Substitutions in a nanobody directed at a tetratricopeptide repeat protein

The starting design is a 121-residue nanobody (VHH) modelled against a largely helical tetratricopeptide repeat protein, or possibly one domain of it, from an Atribacteria bacterium. All structures and binding outcomes here are computed, and none is measured. Residues are numbered sequentially along each chain, without an antibody numbering scheme.

Target sequence: MKALDLATSSSSPPSGNTGIIIYLNTRIGYIYYEKKKYSQAIKYLEKAEVMSPHYLEAVYYLGLSYDKIGEKEKARKFLSRVIELAPQSEFAQEAEKKLKKFE

Starting binder sequence: QVQLQESGGGLVQAGGSLRLSCTYSGQITIFKIVGWFRQAPGKERETVATISLSFGVTQYADAVKGRFTISRDNAKDTVYLEMNSLKPEDTAVYYCASGEGGPDFMFFINWGQGTQVTVSS

Modelled complex:
Amino acid sequence: MKALDLATSSSSPPSGNTGIIIYLNTRIGYIYYEKKKYSQAIKYLEKAEVMSPHYLEAVYYLGLSYDKIGEKEKARKFLSRVIELAPQSEFAQEAEKKLKKFE
Amino acid sequence: QVQLQESGGGLVQAGGSLRLSCTYSGQITIFKIVGWFRQAPGKERETVATISLSFGVTQYADAVKGRFTISRDNAKDTVYLEMNSLKPEDTAVYYCASGEGGPDFMFFINWGQGTQVTVSS
Repeated sequence: MKALDLATSSSSPPSGNTGIIIYLNTRIGYIYYEKKKYSQAIKYLEKAEVMSPHYLEAVYYLGLSYDKIGEKEKARKFLSRVIELAPQSEFAQEAEKKLKKFE
Repeated sequence: QVQLQESGGGLVQAGGSLRLSCTYSGQITIFKIVGWFRQAPGKERETVATISLSFGVTQYADAVKGRFTISRDNAKDTVYLEMNSLKPEDTAVYYCASGEGGPDFMFFINWGQGTQVTVSS
């Protein structure tokens, strides 16, 4: 029933250690976000975003975290990126709603 | 544990079309991606297409770009692979897999059983 294989890419991606670091920082940041510890979430989510600026799972929660601590211009920066890169997603629709409230 | 089930494989003539479905169950997070992979006899498994379940961001192997389309229907817990302009070289067992990742990295942990696609000339 179960098949476990290591995933492979047809392109030449960065080293696997870099991807794991990006993923783990994002998951740690998400956990802090869920616990409403937004400043701590930002520390980890920024590490992931700097290493992978288009990893929208990190970018979205980074934008939400900045909104929660009142940093509206930084929230706009990251939520706008979600809208630009994934305009048809439900998360882009939520980002648009939040950005309109910044006015 | 995430479980995946492929369907829609079969025999088709060159130039034809097929639609594969991958239905998944289990705990799904915002971080999940789903991919289609294929393996012909005697060859290594290769990536065909991937999609982010939350954001819908897609990637395709060069060999299928323009001919195959991956899409998702999160309400049905299903990912599709629309395969058009099929060639005999597309003959393989096609696997659906779930994992984590983004544009710079991907890793897949849970795999389906596979579905045979055979393209005759």

In CDR1, binder Ile30 rests against target Tyr61 and Phe91, and binder Phe31 against target Thr26, Arg27, Tyr30 and Glu57. In CDR2, binder Phe55 sits among target Leu56, Glu57, Tyr60, Val82, Ala86 and Phe91. CDR3 gathers around target Tyr23 through binder Glu100, Phe105 and Phe107. Framework residues meet the target's N-terminal segment, where binder Arg45 forms a salt bridge with target Asp5. All substitutions are in the binder, and each trial is compared with the baseline, the best design up to that point, initially this one.

Trial 1. Variant G101D has sharply decreased predicted affinity relative to the baseline. Binder Gly101 in CDR3 only grazes target Tyr55 and Glu57, and the variant cannot be placed reliably. Aspartate may bring negative charge too close to that glutamate, or restrict a backbone that needs glycine's freedom.

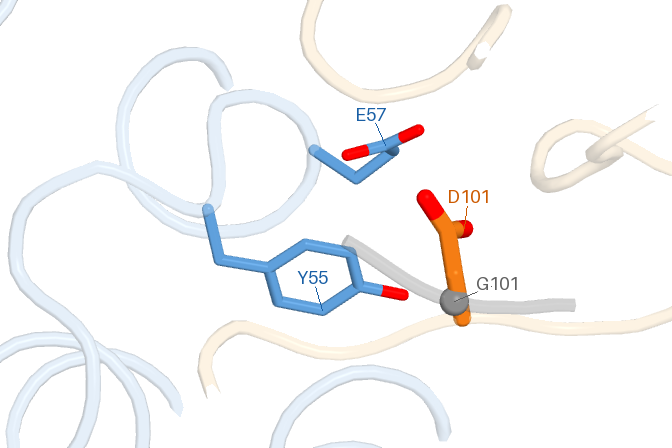
G101D laid onto the earlier pose near target Tyr55 and Glu57, with the old side chain gray, the new one orange and target residues blue. Only one of the repeated predictions is pictured each time, with dashes for its possible hydrogen bonds; the description keeps to bonds found in a majority of the models.

Trial 2. F108W is predicted to bind far more weakly than the baseline. Binder Phe108 in CDR3 lies against target Ala7, whereas the tryptophan variant has no dependable binding geometry. The larger indole may not fit the space available to a phenyl ring.

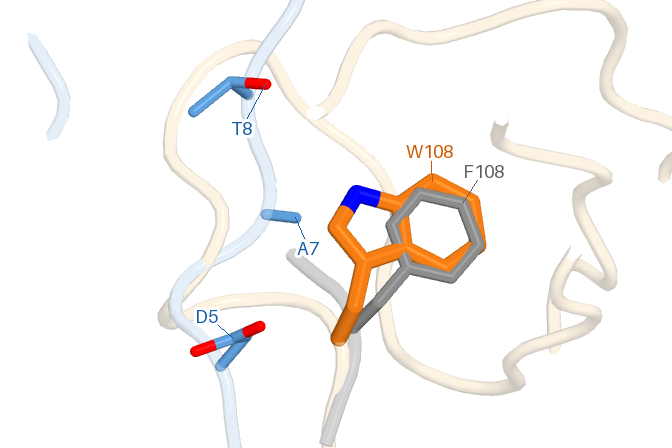
F108W laid onto the earlier pose, with target Asp5, Ala7 and Thr8.

Trial 3. When G101S/F107G is put into the binder, predicted affinity falls steeply. These CDR3 substitutions add a side chain near target Tyr55 and Glu57 and remove the ring that touches target Tyr23. The resulting complex is too uncertain to interpret, and either change, or both, could be responsible.

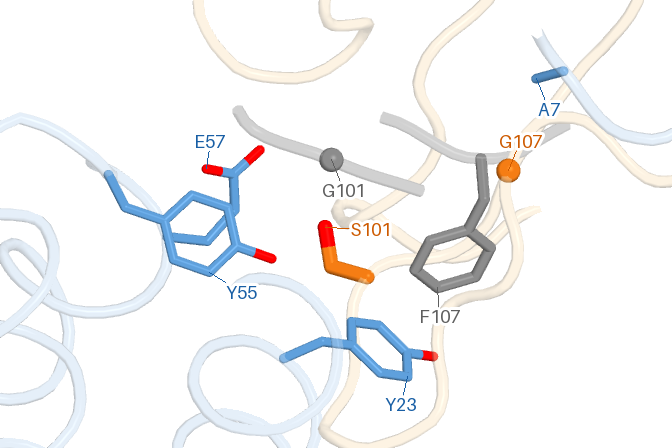
G101S/F107G laid onto the earlier pose, with target Ala7, Tyr23, Tyr55 and Glu57.

Trial 4. Following K32Y, the complex is predicted to be more stable, and this variant becomes the baseline. Neither lysine nor tyrosine at this CDR1 position touches the target consistently, but the pose shifts. Binder Glu100 gains a hydrogen bond to target Tyr23 and a salt bridge with target Arg27. Binder Pro103 moves from target His54 to target Tyr55, binder Asp104 loses its hydrogen bond to target Ser52, and binder Phe105 leaves target Ile22. The benefit therefore seems indirect, perhaps arising from how the tyrosine supports the binding loops.

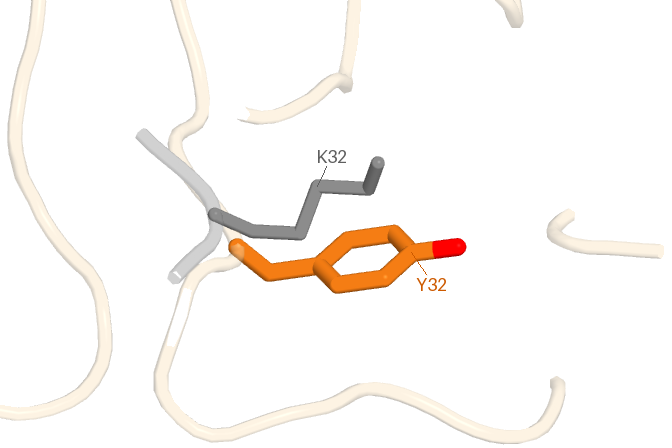
K32Y, with no target residue near enough to be drawn.

Trial 5. Between F55Y and the baseline, the predicted advantage goes to the baseline by a wide margin. Binder Phe55 occupies the largely nonpolar pocket lined by target Leu56, Tyr60, Val82, Ala86 and Phe91, and tyrosine yields no trustworthy pose. The added hydroxyl may lack either room or a hydrogen-bond partner there.

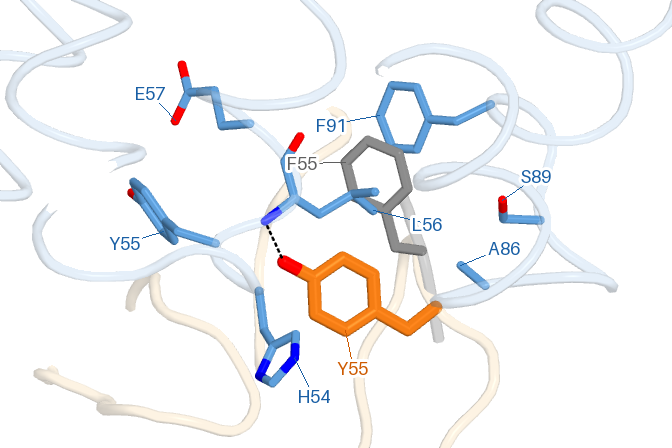
F55Y with target His54, Tyr55, Leu56, Glu57, Ala86, Ser89 and Phe91.

Trial 6. Variant F55K shows greatly decreased predicted affinity, and its placement is unresolved. Although target Glu57 borders the pocket, lysine gives up the flat ring and would bring a charge among hydrophobic side chains, which probably outweighs any attraction to the glutamate.

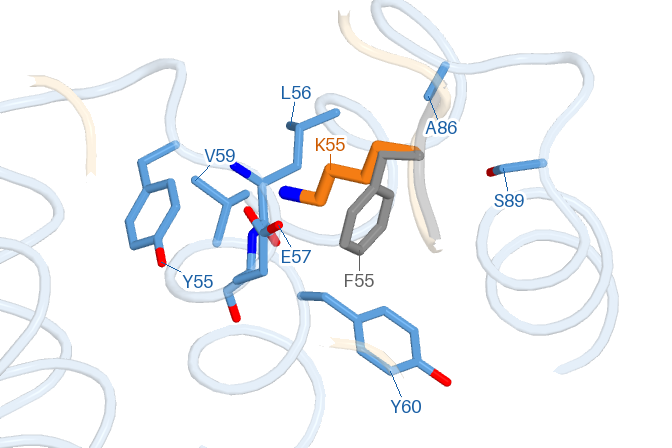
F55K laid onto the earlier pose, with target Tyr55, Leu56, Glu57, Val59, Tyr60, Ala86 and Ser89.

Trial 7. F105L is much weaker than the baseline in predicted binding. Binder Phe105 in CDR3 covers target Gly19, Ile20 and Tyr23, while the leucine variant finds no convincing position. A helix is flat where it carries glycine, and a ring may cover that surface better than a smaller, branched side chain.

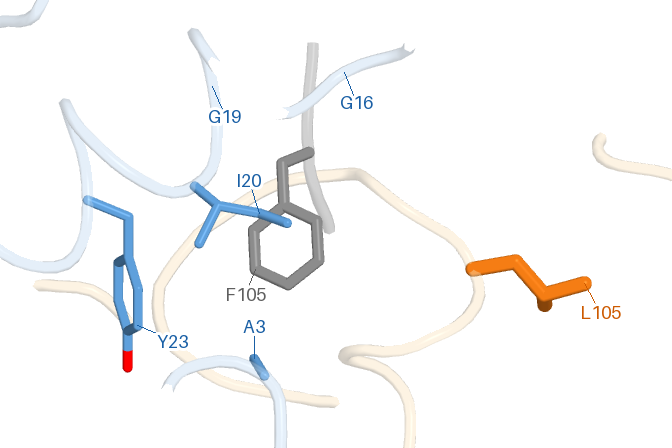
F105L laid onto the earlier pose, with target Ala3, Gly16, Gly19, Ile20 and Tyr23.

Trial 8. With F105Y in the binder, predicted affinity roughly holds, and the baseline is retained. Tyrosine keeps the contacts with target Gly19, Ile20 and Tyr23 and also reaches target Leu6 as the pose shifts. Set beside the leucine result, this suggests that the site needs an aromatic ring and can accommodate a hydroxyl.

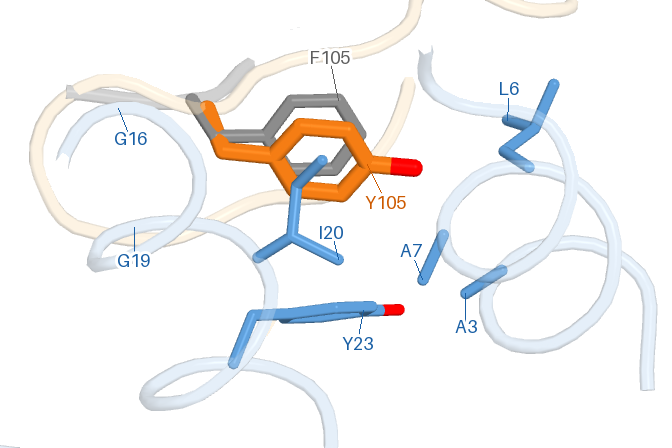
F105Y with target Ala3, Leu6, Ala7, Gly16, Gly19, Ile20 and Tyr23.

Trial 9. Following F107V, the modelled complex is less stable. Binder Phe107 leans on target Tyr23, but valine makes no lasting contact, presumably because it is too short. Elsewhere, binder Ile30 exchanges target Phe91 for target Tyr30, so the effect may extend beyond CDR3.

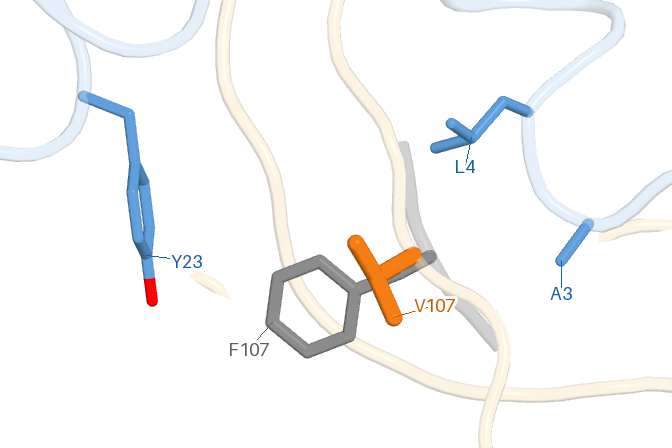
F107V with target Ala3, Leu4 and Tyr23.

Trial 10. For F31H against the baseline, predicted binding strongly favors the baseline. Binder Phe31 in CDR1 nestles among target Tyr23, Thr26, Arg27, Tyr30 and Glu57, and the histidine variant cannot be positioned with confidence. A smaller, more polar ring probably fills this site less well, despite the polar groups around it.

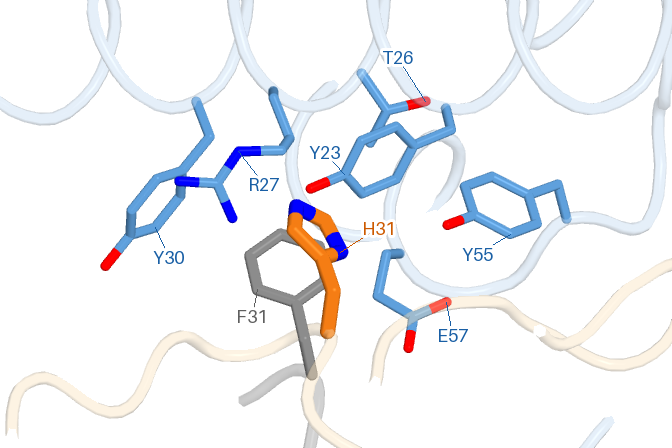
F31H with target Tyr23, Thr26, Arg27, Tyr30, Tyr55 and Glu57.

Trial 11. Variant F55N/G102Y has far lower predicted affinity than the baseline. Asparagine replaces the CDR2 ring in the nonpolar pocket, and tyrosine replaces a CDR3 glycine that only brushes target Tyr23 and Tyr55. No reliable pose emerges. Losing binder Phe55 is a plausible cause given trials 5 and 6, but the two effects are not separated.

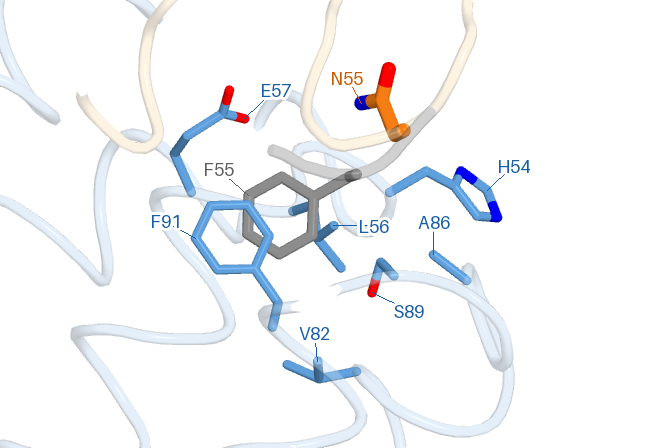
The F55N substitution with target His54, Leu56, Glu57, Val82, Ala86, Ser89 and Phe91.

Trial 12. G102M and the baseline are about equivalent in predicted binding, so binder Gly102 stays. Methionine reaches target Gly19, Ile22 and Tyr55, while binder Pro103 loses its contact with target Tyr55. There appears to be room for a side chain, but the gain and loss may cancel.

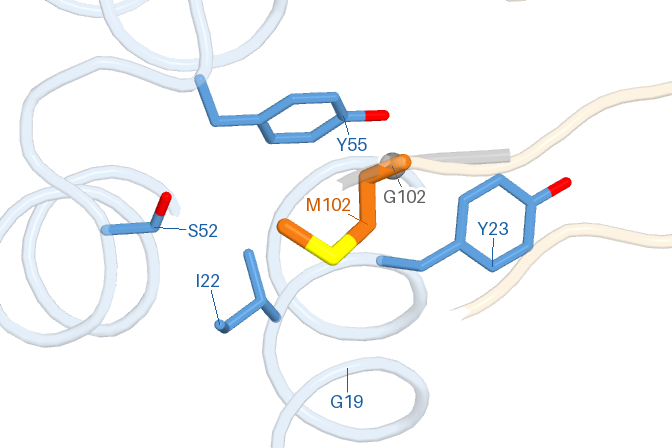
G102M with target Gly19, Ile22, Tyr23, Ser52 and Tyr55.

Trial 13. When G102S is introduced, predicted affinity rises, and the substitution joins K32Y in the baseline. Where glycine made only glancing contact, serine hydrogen-bonds to the backbone of target Gly19 and fits against target Ile22, Tyr23 and Tyr55. Unlike methionine, it offers a hydroxyl and leaves the binder Pro103 contact intact, which likely explains the difference.

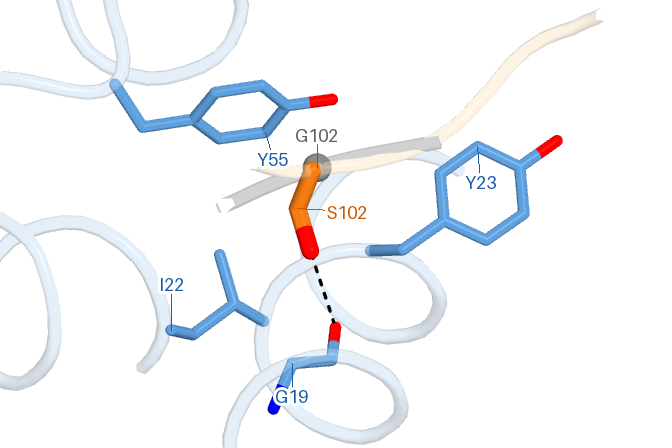
G102S with target Gly19, Ile22, Tyr23 and Tyr55.

Trial 14. Following I30F/D104Q, the complex is computed to be more stable, and both substitutions are carried forward. In CDR1, phenylalanine keeps the isoleucine's contacts with target Tyr60, Tyr61 and Phe91 and adds target Glu57. In CDR3, glutamine rests on target Pro14, whereas aspartate only skimmed target Gly19. A ring plausibly suits the aromatic patch, and a longer, neutral side chain the proline, but neither substitution is tested alone.

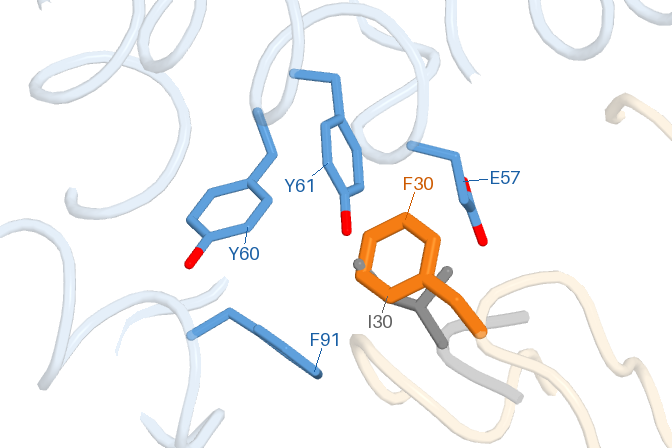
The I30F substitution with target Glu57, Tyr60, Tyr61 and Phe91.

Trial 15. Comparing E100S with the baseline gives a large predicted advantage to the baseline. Binder Glu100 lies along target Tyr23, hydrogen-bonds to it and forms a salt bridge with target Arg27. The serine variant has no well-defined pose, probably because serine lacks the reach and charge for these interactions.

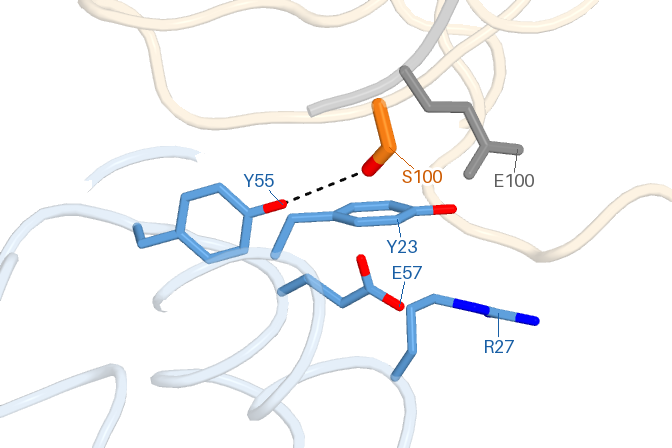
E100S with target Tyr23, Arg27, Tyr55 and Glu57.

Trial 16. Variant S52P shows severely decreased predicted affinity and an uncertain placement. Binder Ser52 in CDR2 has only marginal contact with target Glu57, so contacts alone do not explain the loss. Proline restricts the backbone and removes an amide hydrogen, which may distort the loop that presents binder Phe55.

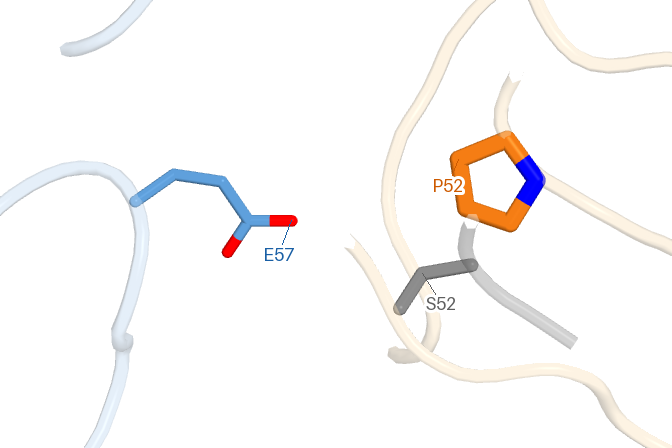
S52P with target Glu57.

Trial 17. F55Y, tested on the current baseline, is again predicted to bind far more weakly. The pocket contacts of binder Phe55 are the same as in trial 5, and the tyrosine variant again lacks a credible pose. Gains elsewhere do not appear to offset a hydroxyl here.

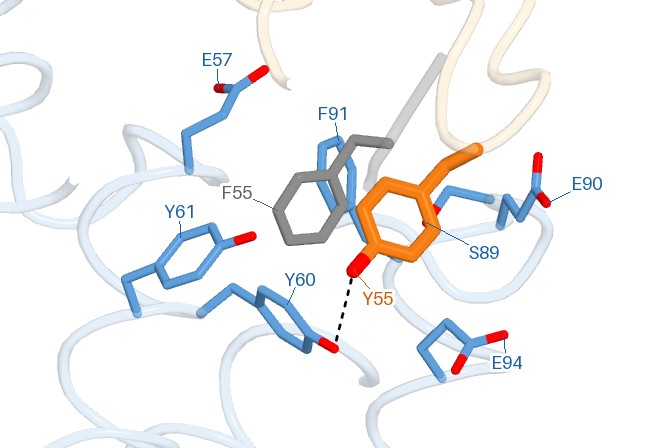
F55Y with target Glu57, Tyr60, Tyr61, Ser89, Glu90, Phe91 and Glu94.

The best design overall is I30F/K32Y/G102S/D104Q, reached in trial 14. It is predicted to bind far better than the starting design, and its interface is modelled with confidence.

Final binder sequence: QVQLQESGGGLVQAGGSLRLSCTYSGQITFFYIVGWFRQAPGKERETVATISLSFGVTQYADAVKGRFTISRDNAKDTVYLEMNSLKPEDTAVYYCASGEGSPQFMFFINWGQGTQVTVSS

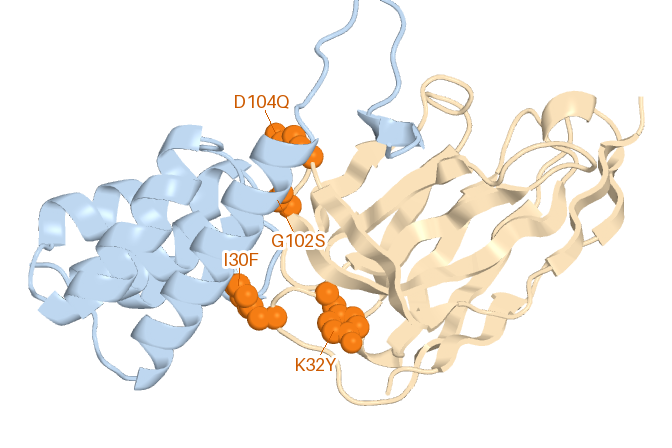
The whole final complex, with the target pale blue, the binder pale orange and side chains that differ from the start as orange spheres.

For this target, the predictions favor aromatic rings on the helical surface, supported by a few well-placed polar groups. They favor phenylalanine at binder position 55 for the pocket around target Leu56 and Phe91, and at binder position 31 between target Thr26, Arg27 and Tyr30. Around target Tyr23, they favor phenylalanine or tyrosine at binder position 105 and phenylalanine at 107. The preferred polar groups are binder Glu100, paired with target Tyr23 and Arg27, and binder Ser102, bonded to the backbone of target Gly19. Binder Gly101, whose backbone hydrogen-bonds to target Tyr55 in the final model, is best retained. Binder Tyr32 appears to help indirectly, and binder Phe30 and Gln104 are supported only as a pair.

In the binder, the predictions argue against polar or charged groups at position 55, even a single hydroxyl, and against smaller side chains at 31, 100, 105 and 107. They also disfavor aspartate at 101, proline at 52 and tryptophan at 108.